# Mutating an antibody against an Alphaproteobacteria toxin

Our target is a toxin from Alphaproteobacteria: MAEFLLTPRALSDLDAIAEYTIVHWGRQQAETYISDLISRMEWLAADPNLGTPRDEVAPGYRSFPQGQHVLFYLVDQDHIAIIGIPHKSMDIEAHLI

We start from this antibody Fv, its heavy (HC) and light (LC) chains each numbered sequentially: VH: EVQLVQSGAEVKKPGASVKVSCKASGYTSTSGLTHWVRQAPGQGLEWIGYILRLVSETTYRRKFQGRVTMTADTSTSTVYMELSSLRSEDTAVYYCARVAVGSTYQYFAYWGQGTLVTVSS VL: DVQVTQSPSSLSASVGDRVTITCRSSQSVTDLKGNNALSWYLHKPGKAPQLLIYEASNRASGVPDRFSGSGSGTDFTLTISSLQPEDFATYYCQQSLETPTTFGQGTKVEIK

A model of the two together, with the target as the first chain:
């Protein structure tokens, strides 16, 4: 089974996205949006090369967009580590570096 | 102010299961992200895992994988941690904990009162 | 996993003493922006742990200013500038840069 692991930063990002989405669009929208982010993480874990290399941000980083956010991850032998989930309009270097 | 209230102490025999509840009251994070931490007698604090209640997403520390299950009840702001195949070394105080809203990392600002689980023959 | 080791394991001190506890991680717990994913807790028997310091140096709400934290990378310090009767407890550091989040073994501060 393909595996992903949320780093503490990524977990905090996910929590903040959930809070924001619940406040602005309600619980059902938040459930759908967060579930879609999780499903994308599972999809990337199954084939980590589907994301775009982002070594200019930090060595080994890869990214893939989902909705209004971008999933950043690193590849390990058994899994991928989700290292952050910035909004697509955000200064990615400021958020992750 | 967030308050986390846990279920009462439990005494179990080896091989049994225990299910501890944690209910949030006051201001609560709507995502319901909740961590579980335990402390065995004479030992330090040990992280068990978390559940993100909104979507029932869980992560467990490897040593508990296969014996721990975290679940949630969306209607009552309650999360549960169930530990199966209990052994004497599982005797501990079990805490639920939450981070402050807007935190960058997972440091625990709010803690339940703790639930003593005693495993003895 | 990131291991976190505290020193000393225990110490005896008197009210008014300055107390220093150190925390060393097996790898850096400083992120790429220089933020330190390290926190300190106070724990008394029969009570829940209490957050004292987050991000190495920030006092949590309601924590007296006699508590301070410092450090970066792999080496961190909690200092109690003038020990009070309520400060006799066990202290833990915790790293939260990587999953699993891990705690130090604890430092018991006892009355001399």
């Amino acid at each position: 089974m393909a595996e992903f692991l949320l780093t503490p930063r990524a977990l905090s990002d996910l929590d903040a996205i959930a809070e924001y989405t619940i406040v602005h669009w309600g619980r059902q929208q938040a459930e759908t949006y967060i579930s879609d982010l999780i499903s994308r993480m599972e999809w990337l874990a199954a084939d980590p090369n589907l994301g775009t290399p982002r070594d200019e941000v930090a060595p080994g980083y890869r990214s893939f967009p989902q909705g209004q956010h971008v999933l950043f991850y690193l590849v390990d032998q058994d899994h991928i580590a989700i290292i952050g989930i910035p909004h697509k309009s955000m200064d990615i270097e400021a958020h992750l570096i | 102010e967030v308050q986390l209230v846990q279920s009462g102490a439990e005494v179990k025999k080896p091989g049994a299961s225990v299910k501890v509840s944690c209910k949030a009251s006051g201001y609560t994070s709507t995502s319901g992200l909740t961590h579980w931490v335990r402390q065995a007698p004479g030992q330090g604090l040990e992280w068990i895992g978390y559940i993100l209640r909104l979507v029932s997403e869980t992560t467990y520390r490897r040593k508990f994988q296969g014996r721990v299950t975290m679940t949630a009840d969306t209607s009552t702001s309650t999360v549960y941690m169930e530990l199966s195949s209990l052994r004497s070394e599982d005797t501990a105080v079990y805490y639920c904990a939450r981070v402050a809203v807007g935190s960058t990392y997972q440091y625990f600002a709010y803690w339940g009162q703790g639930t003593l689980v005693t495993v003895s023959s | 996993d990131v291991q976190v080791t505290q020193s000393p394991s225990s110490l005896s001190a008197s009210v008014g003493d300055r107390v220093t506890i150190t925390c060393r991680s097996s790898q850096s717990v400083t992120d790429l922006k220089g933020n330190n994913a390290l926190s300190w807790y106070l724990h008394k028997p029969g009570k829940a742990p209490q957050l004292l310091i987050y991000e190495a140096s920030n006092r949590a709400s309601g924590v007296p200013d006699r508590f301070s934290g410092s450090g970066s990378g792999t080496d961190f310090t909690l200092t109690i500038s003038s020990l009070q009767p309520e400060d006799f407890a066990t202290y833990y550091c915790q790293q939260s840069l990587e999953t699993p989040t891990t705690f130090g073994q604890g430092t018991k501060v006892e009355i001399k």

Every structure and binding effect here is a computational prediction, with no experimental measurement behind it.

## HC Tyr105Ser

We begin in CDR-H3, where HC Tyr105 hydrogen-bonds to the toxin's Arg9. Replacing it with serine is predicted to improve binding, and this variant becomes the template, our best design so far and the basis for the next round. Serine only grazes toxin Ser12, and HC Thr30, Ser103 and Thr104 each lose a backbone hydrogen bond, so the contacts leave the gain unexplained.

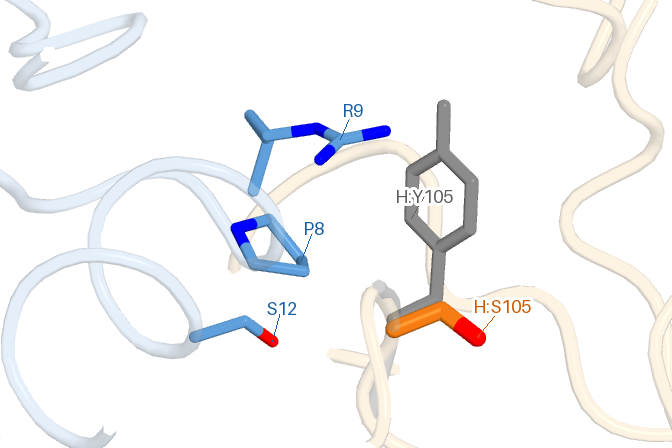
HC Tyr105Ser, with the old side chain gray, the new one orange, and toxin Pro8, Arg9 and Ser12 blue. Throughout, dashed lines are the polar contacts of just the one model drawn; a bond that most other predictions lack is treated as absent in the text.

## LC Thr99Phe

In CDR-L3, LC Thr99 rests against toxin Leu5 and hydrogen-bonds to the backbone of Leu6. Phenylalanine comes out ahead in the prediction and joins the template. It lies against toxin Thr7, Pro8 and Leu11, where a helix begins, and covering that largely nonpolar patch probably outweighs the lost bond.

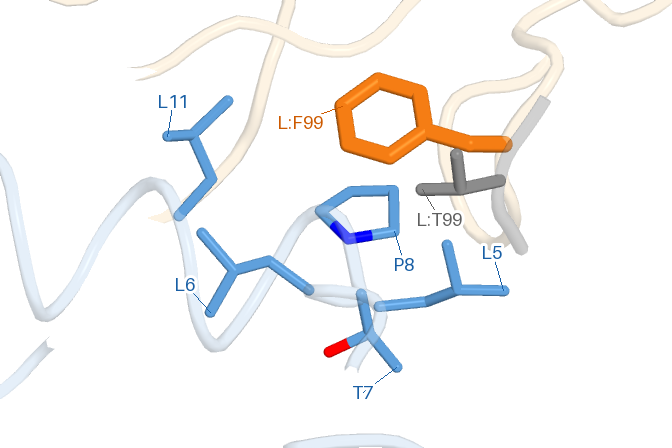
LC Thr99Phe beside toxin Leu5 through Pro8 and Leu11.

## HC Arg53Pro and LC Lys33Leu

Now take two positive charges. HC Arg53 sits near toxin Arg27, while LC Lys33, near toxin Arg9, packs and hydrogen-bonds along the toxin's tail, Ala94 to Ile97. With proline and leucine in their places, the score is about level, and the template stays. Proline finds no lasting contact, leucine brushes Arg9, and LC Asp31 gains a salt bridge to that arginine. Better electrostatics may offset the lost tail contacts.

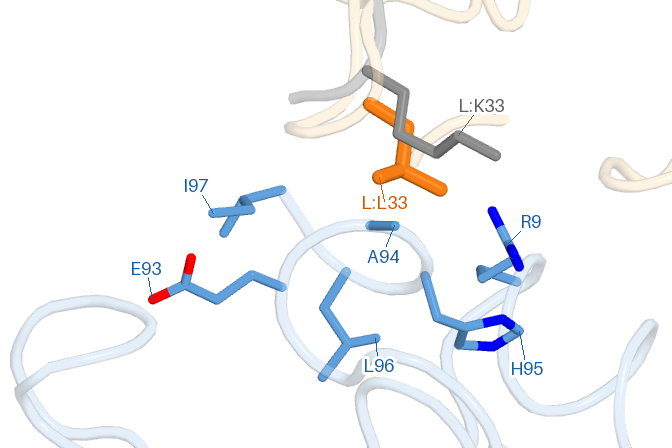
LC Lys33Leu with toxin Arg9 and Glu93 through Ile97.

## HC Leu33Tyr

HC Leu33, in CDR-H1, leans on toxin Leu11 and Asp15, one helical turn apart. Tyrosine is predicted to impair binding severely, so we keep leucine. The antibody docks differently, with tyrosine against toxin Leu6 and Pro8 and hydrogen-bonded to the Leu6 backbone. The original site likely lacks room for a ring.

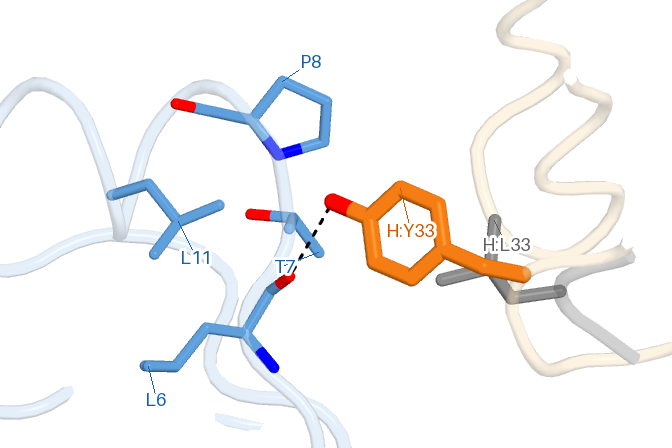
HC Leu33Tyr near toxin Leu6, Pro8 and Leu11, with the old binder overlaid on the new pose.

## HC Ser103Thr

HC Ser103 makes only glancing contact with toxin Ser12, and threonine adds one methyl group. By the score, this variant is far inferior, and we drop it. The pose shifts, leaving threonine just within reach of toxin Phe4. Such faint contacts do not account for so large a loss.

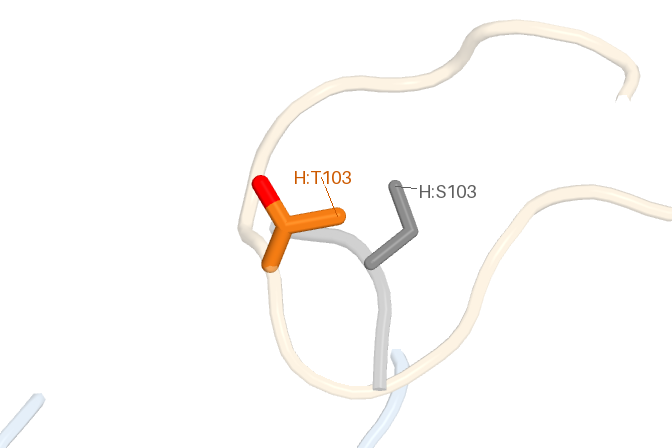
HC Ser103Thr, with the old binder superimposed on the new pose.

## HC Thr104Val

Next door, HC Thr104 skims toxin Arg9 and Ser12. Valine leaves predicted binding essentially unchanged, and the template keeps threonine. The same light contacts remain, suggesting that the hydroxyl contributes little.

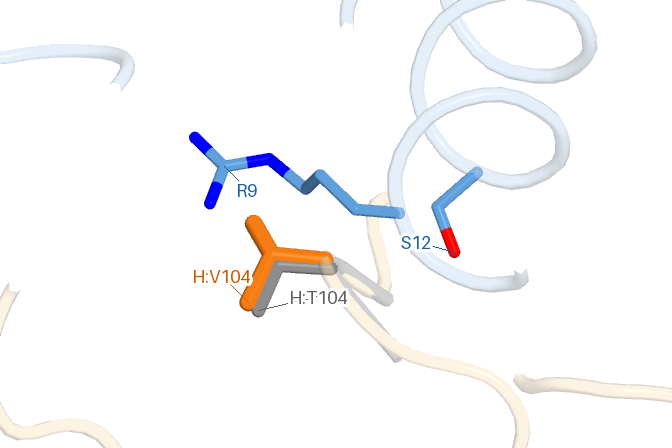
HC Thr104Val beside toxin Arg9 and Ser12.

## HC Leu33Phe

Back to HC Leu33 and its toxin partners Leu11 and Asp15, this time with phenylalanine. It falls far behind in the prediction and is set aside. The ring touches both partners and reaches toxin Leu14, but HC Leu52 loses its own contact there, and HC Glu57 ends up near the like-charged toxin Glu42. Excess bulk would explain both aromatic results.

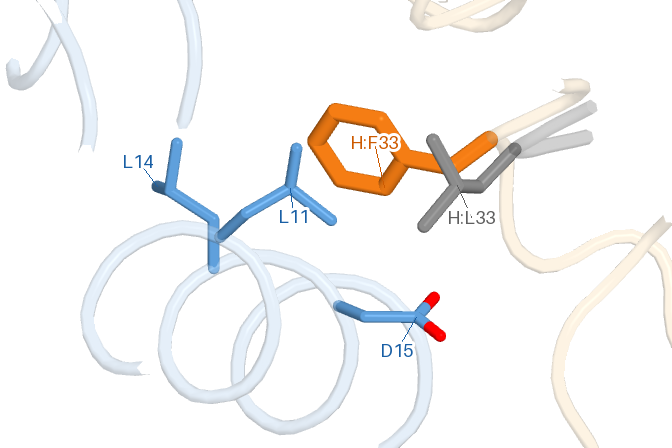
HC Leu33Phe with toxin Leu11, Leu14 and Asp15.

## LC Glu98Ser and LC Phe99Arg

In this round, serine replaces LC Glu98, which grazes toxin Pro8, and arginine replaces LC Phe99, which covers Thr7, Pro8 and Leu11. Together they are predicted to impair binding greatly, and neither is kept. The antibody can no longer be placed reliably. A charge on that nonpolar patch is a plausible cause, though we cannot separate the mutations.

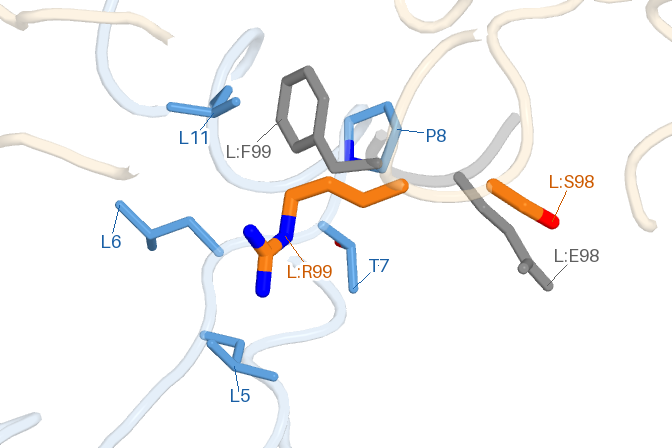
LC Glu98Ser and Phe99Arg with toxin Leu5 through Pro8 and Leu11.

## HC Leu52Asp

Over in CDR-H2, HC Leu52 meets toxin Leu14. What happens with aspartate? It is greatly inferior by the score, so leucine stays. No dependable pose emerges, perhaps because burying a carboxylate against leucine strips away its water and offers no polar partner in return.

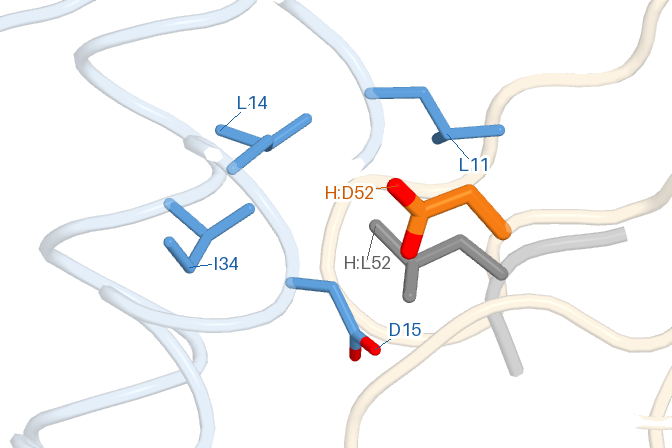
HC Leu52Asp laid onto the earlier pose, near toxin Leu11, Leu14, Asp15 and Ile34.

## HC Val55Gln

HC Val55 sits against Glu31 and Ile34 on a second toxin helix. Glutamine comes out far behind the template in the prediction, and we discard it. In a different pose, it hydrogen-bonds to the backbone of toxin Pro59 and contacts Tyr61 and Leu74. The original site seems to prefer something short and nonpolar.

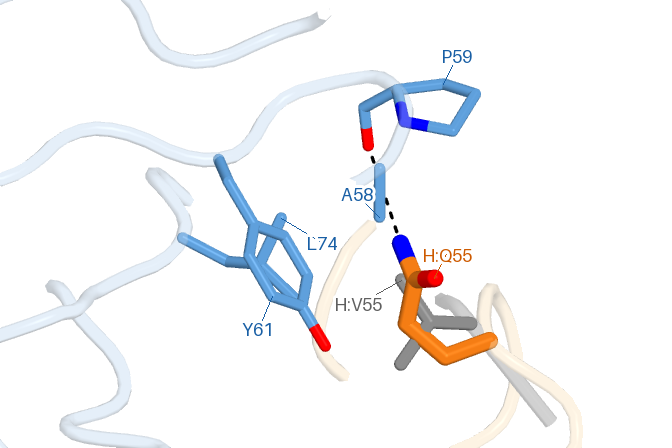
HC Val55Gln near toxin Pro59, Tyr61 and Leu74, with the old binder overlaid on the new pose.

## HC Ser105Ile

We return to HC Ser105, which lightly touches toxin Ser12. Isoleucine roughly ties in the prediction, so serine remains. Its contact with Ser12 is just as slight, and the added carbons apparently find little to cover.

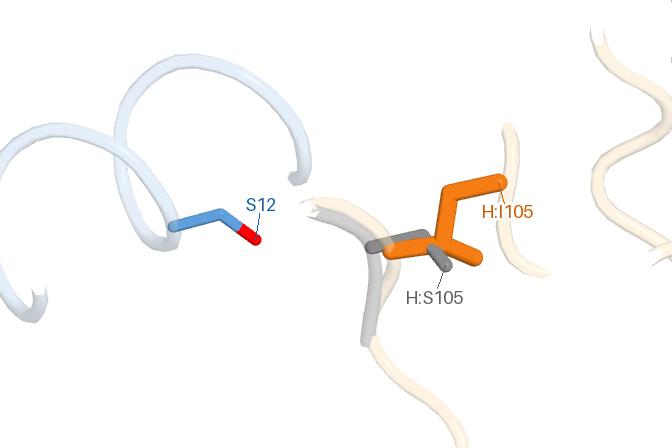
HC Ser105Ile beside toxin Ser12.

## LC Lys33Leu and LC Phe99Thr

Here leucine replaces LC Lys33 along the toxin's tail, while LC Phe99, over toxin Thr7, Pro8 and Leu11, reverts to threonine. The pair is predicted to impair binding sharply, and the template stands. There is no trustworthy pose to inspect. Each residue is tolerated in an earlier variant, so giving up both light-chain footholds at once may be the problem.

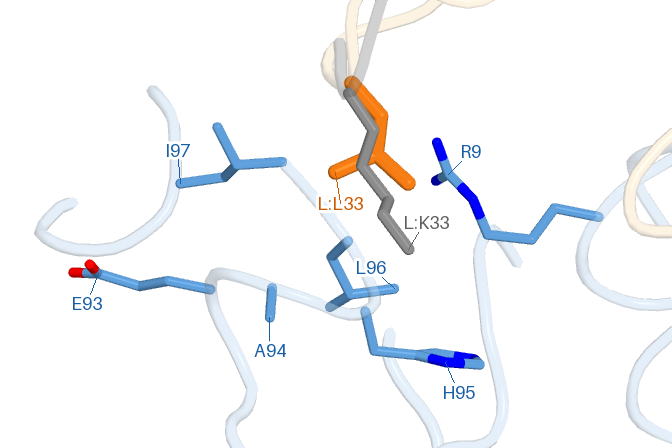
LC Lys33Leu alongside toxin Arg9 and Glu93 through Ile97.

## HC Thr104Ile and LC Lys33Leu

Again the tail-contacting LC Lys33 becomes leucine, now with isoleucine for HC Thr104, which skims toxin Arg9 and Ser12. This combination is far inferior by the score and goes no further. The antibody relocates, putting isoleucine on toxin Phe4 and Leu6, and leucine on Glu31 and Ile34. Two new greasy side chains may favor another arrangement, but neither can be blamed alone.

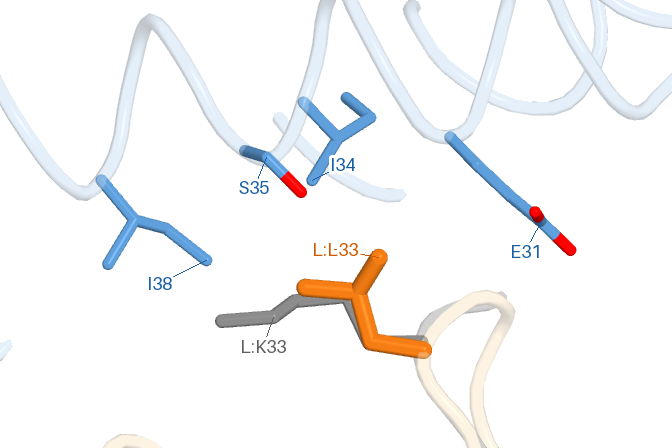
LC Lys33Leu near toxin Glu31, Ile34, Ser35 and Ile38, with the old binder laid onto the new pose.

## HC Leu54Gly and HC Glu57Asp

HC Leu54 nestles among toxin Arg27, Ala30, Glu31 and Ile34, and HC Glu57 lies against Ile38. Shortening them to glycine and aspartate puts the variant far behind in the prediction, so we adopt neither. The pose changes, with glycine making no stable contact and aspartate forming a salt bridge to toxin Arg9. Losing leucine's broad packing could be responsible, although this round does not isolate it.

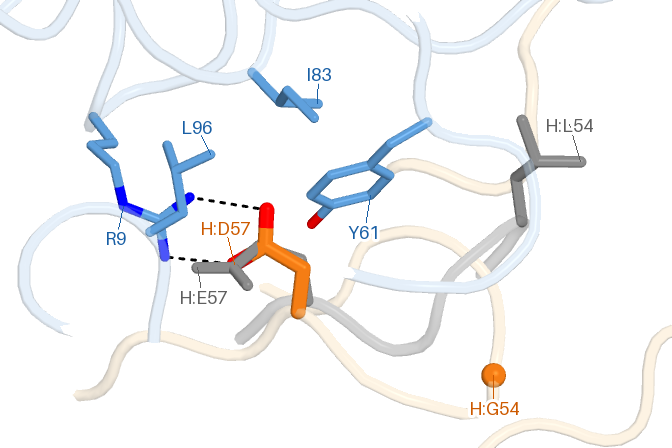
HC Leu54Gly and Glu57Asp near toxin Arg9, Tyr61, Ile83 and Leu96, with the old binder superimposed on the new pose.

## HC Glu57Leu and HC Gln106Ala

Now HC Glu57, against toxin Ile38, becomes leucine. Alanine replaces HC Gln106, which contacts toxin Pro8 and Leu11 and hydrogen-bonds to Ser12. The result is superior by the score, and both mutations enter the template. Leucine keeps the Ile38 contact, while alanine merely brushes Pro8. A nonpolar partner probably suits Ile38 better than a carboxylate does, but the credit belongs to the pair.

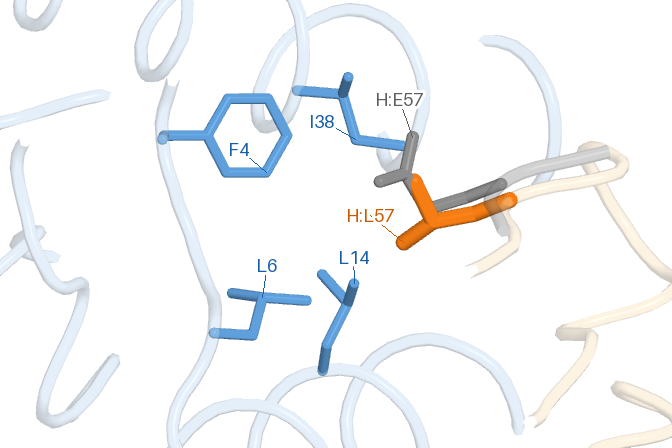
HC Glu57Leu with toxin Phe4, Leu6, Leu14 and Ile38.

## HC Glu57Leu, Tyr105Ser and Gln106Ala with LC Thr99Phe

These four mutations give our best design, which is far ahead of the start in the prediction and has a confidently modelled interface.

Here is its sequence: VH: EVQLVQSGAEVKKPGASVKVSCKASGYTSTSGLTHWVRQAPGQGLEWIGYILRLVSLTTYRRKFQGRVTMTADTSTSTVYMELSSLRSEDTAVYYCARVAVGSTSAYFAYWGQGTLVTVSS VL: DVQVTQSPSSLSASVGDRVTITCRSSQSVTDLKGNNALSWYLHKPGKAPQLLIYEASNRASGVPDRFSGSGSGTDFTLTISSLQPEDFATYYCQQSLEFPTTFGQGTKVEIK

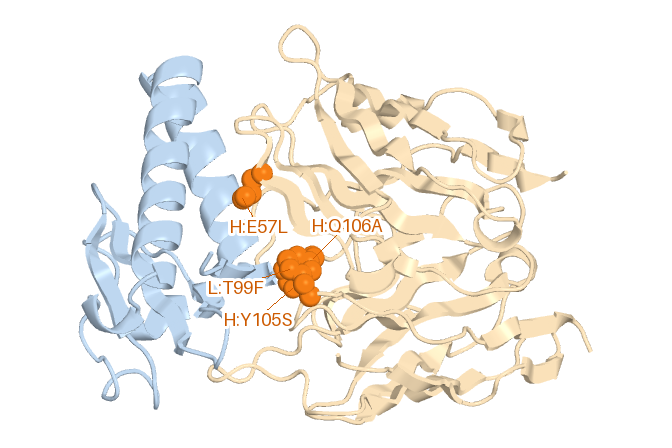
The whole final complex, with the toxin pale blue, the antibody pale orange, and side chains that differ from the start as orange spheres.

So what does this toxin want? The predictions favor nonpolar cover for two helices. On the first, HC Leu33 and Tyr50 meet toxin Leu11, HC Leu52 meets Leu14, and the aromatic LC Phe99 covers the patch around Pro8. On the second, aliphatic HC Leu54, Val55 and Leu57 span toxin Arg27 to Ile38.

Polar contacts line the modelled rim. HC Ser29, Thr30 and Ser31 hydrogen-bond to toxin Glu19, HC Ser31 also to Asp15, and the HC Ser105 backbone to Ser12. LC Lys33 holds the toxin's tail, though it is dispensable in one pairing. In CDR-H3, the predictions prefer serine or isoleucine to tyrosine at HC 105 and accept alanine at HC 106 alongside HC Leu57.

They argue against aromatic rings at HC 33, aspartate at HC 52, glutamine at HC 55 and threonine at HC 103. From paired mutations only, they also caution against trimming HC Leu54 or surrendering LC Phe99.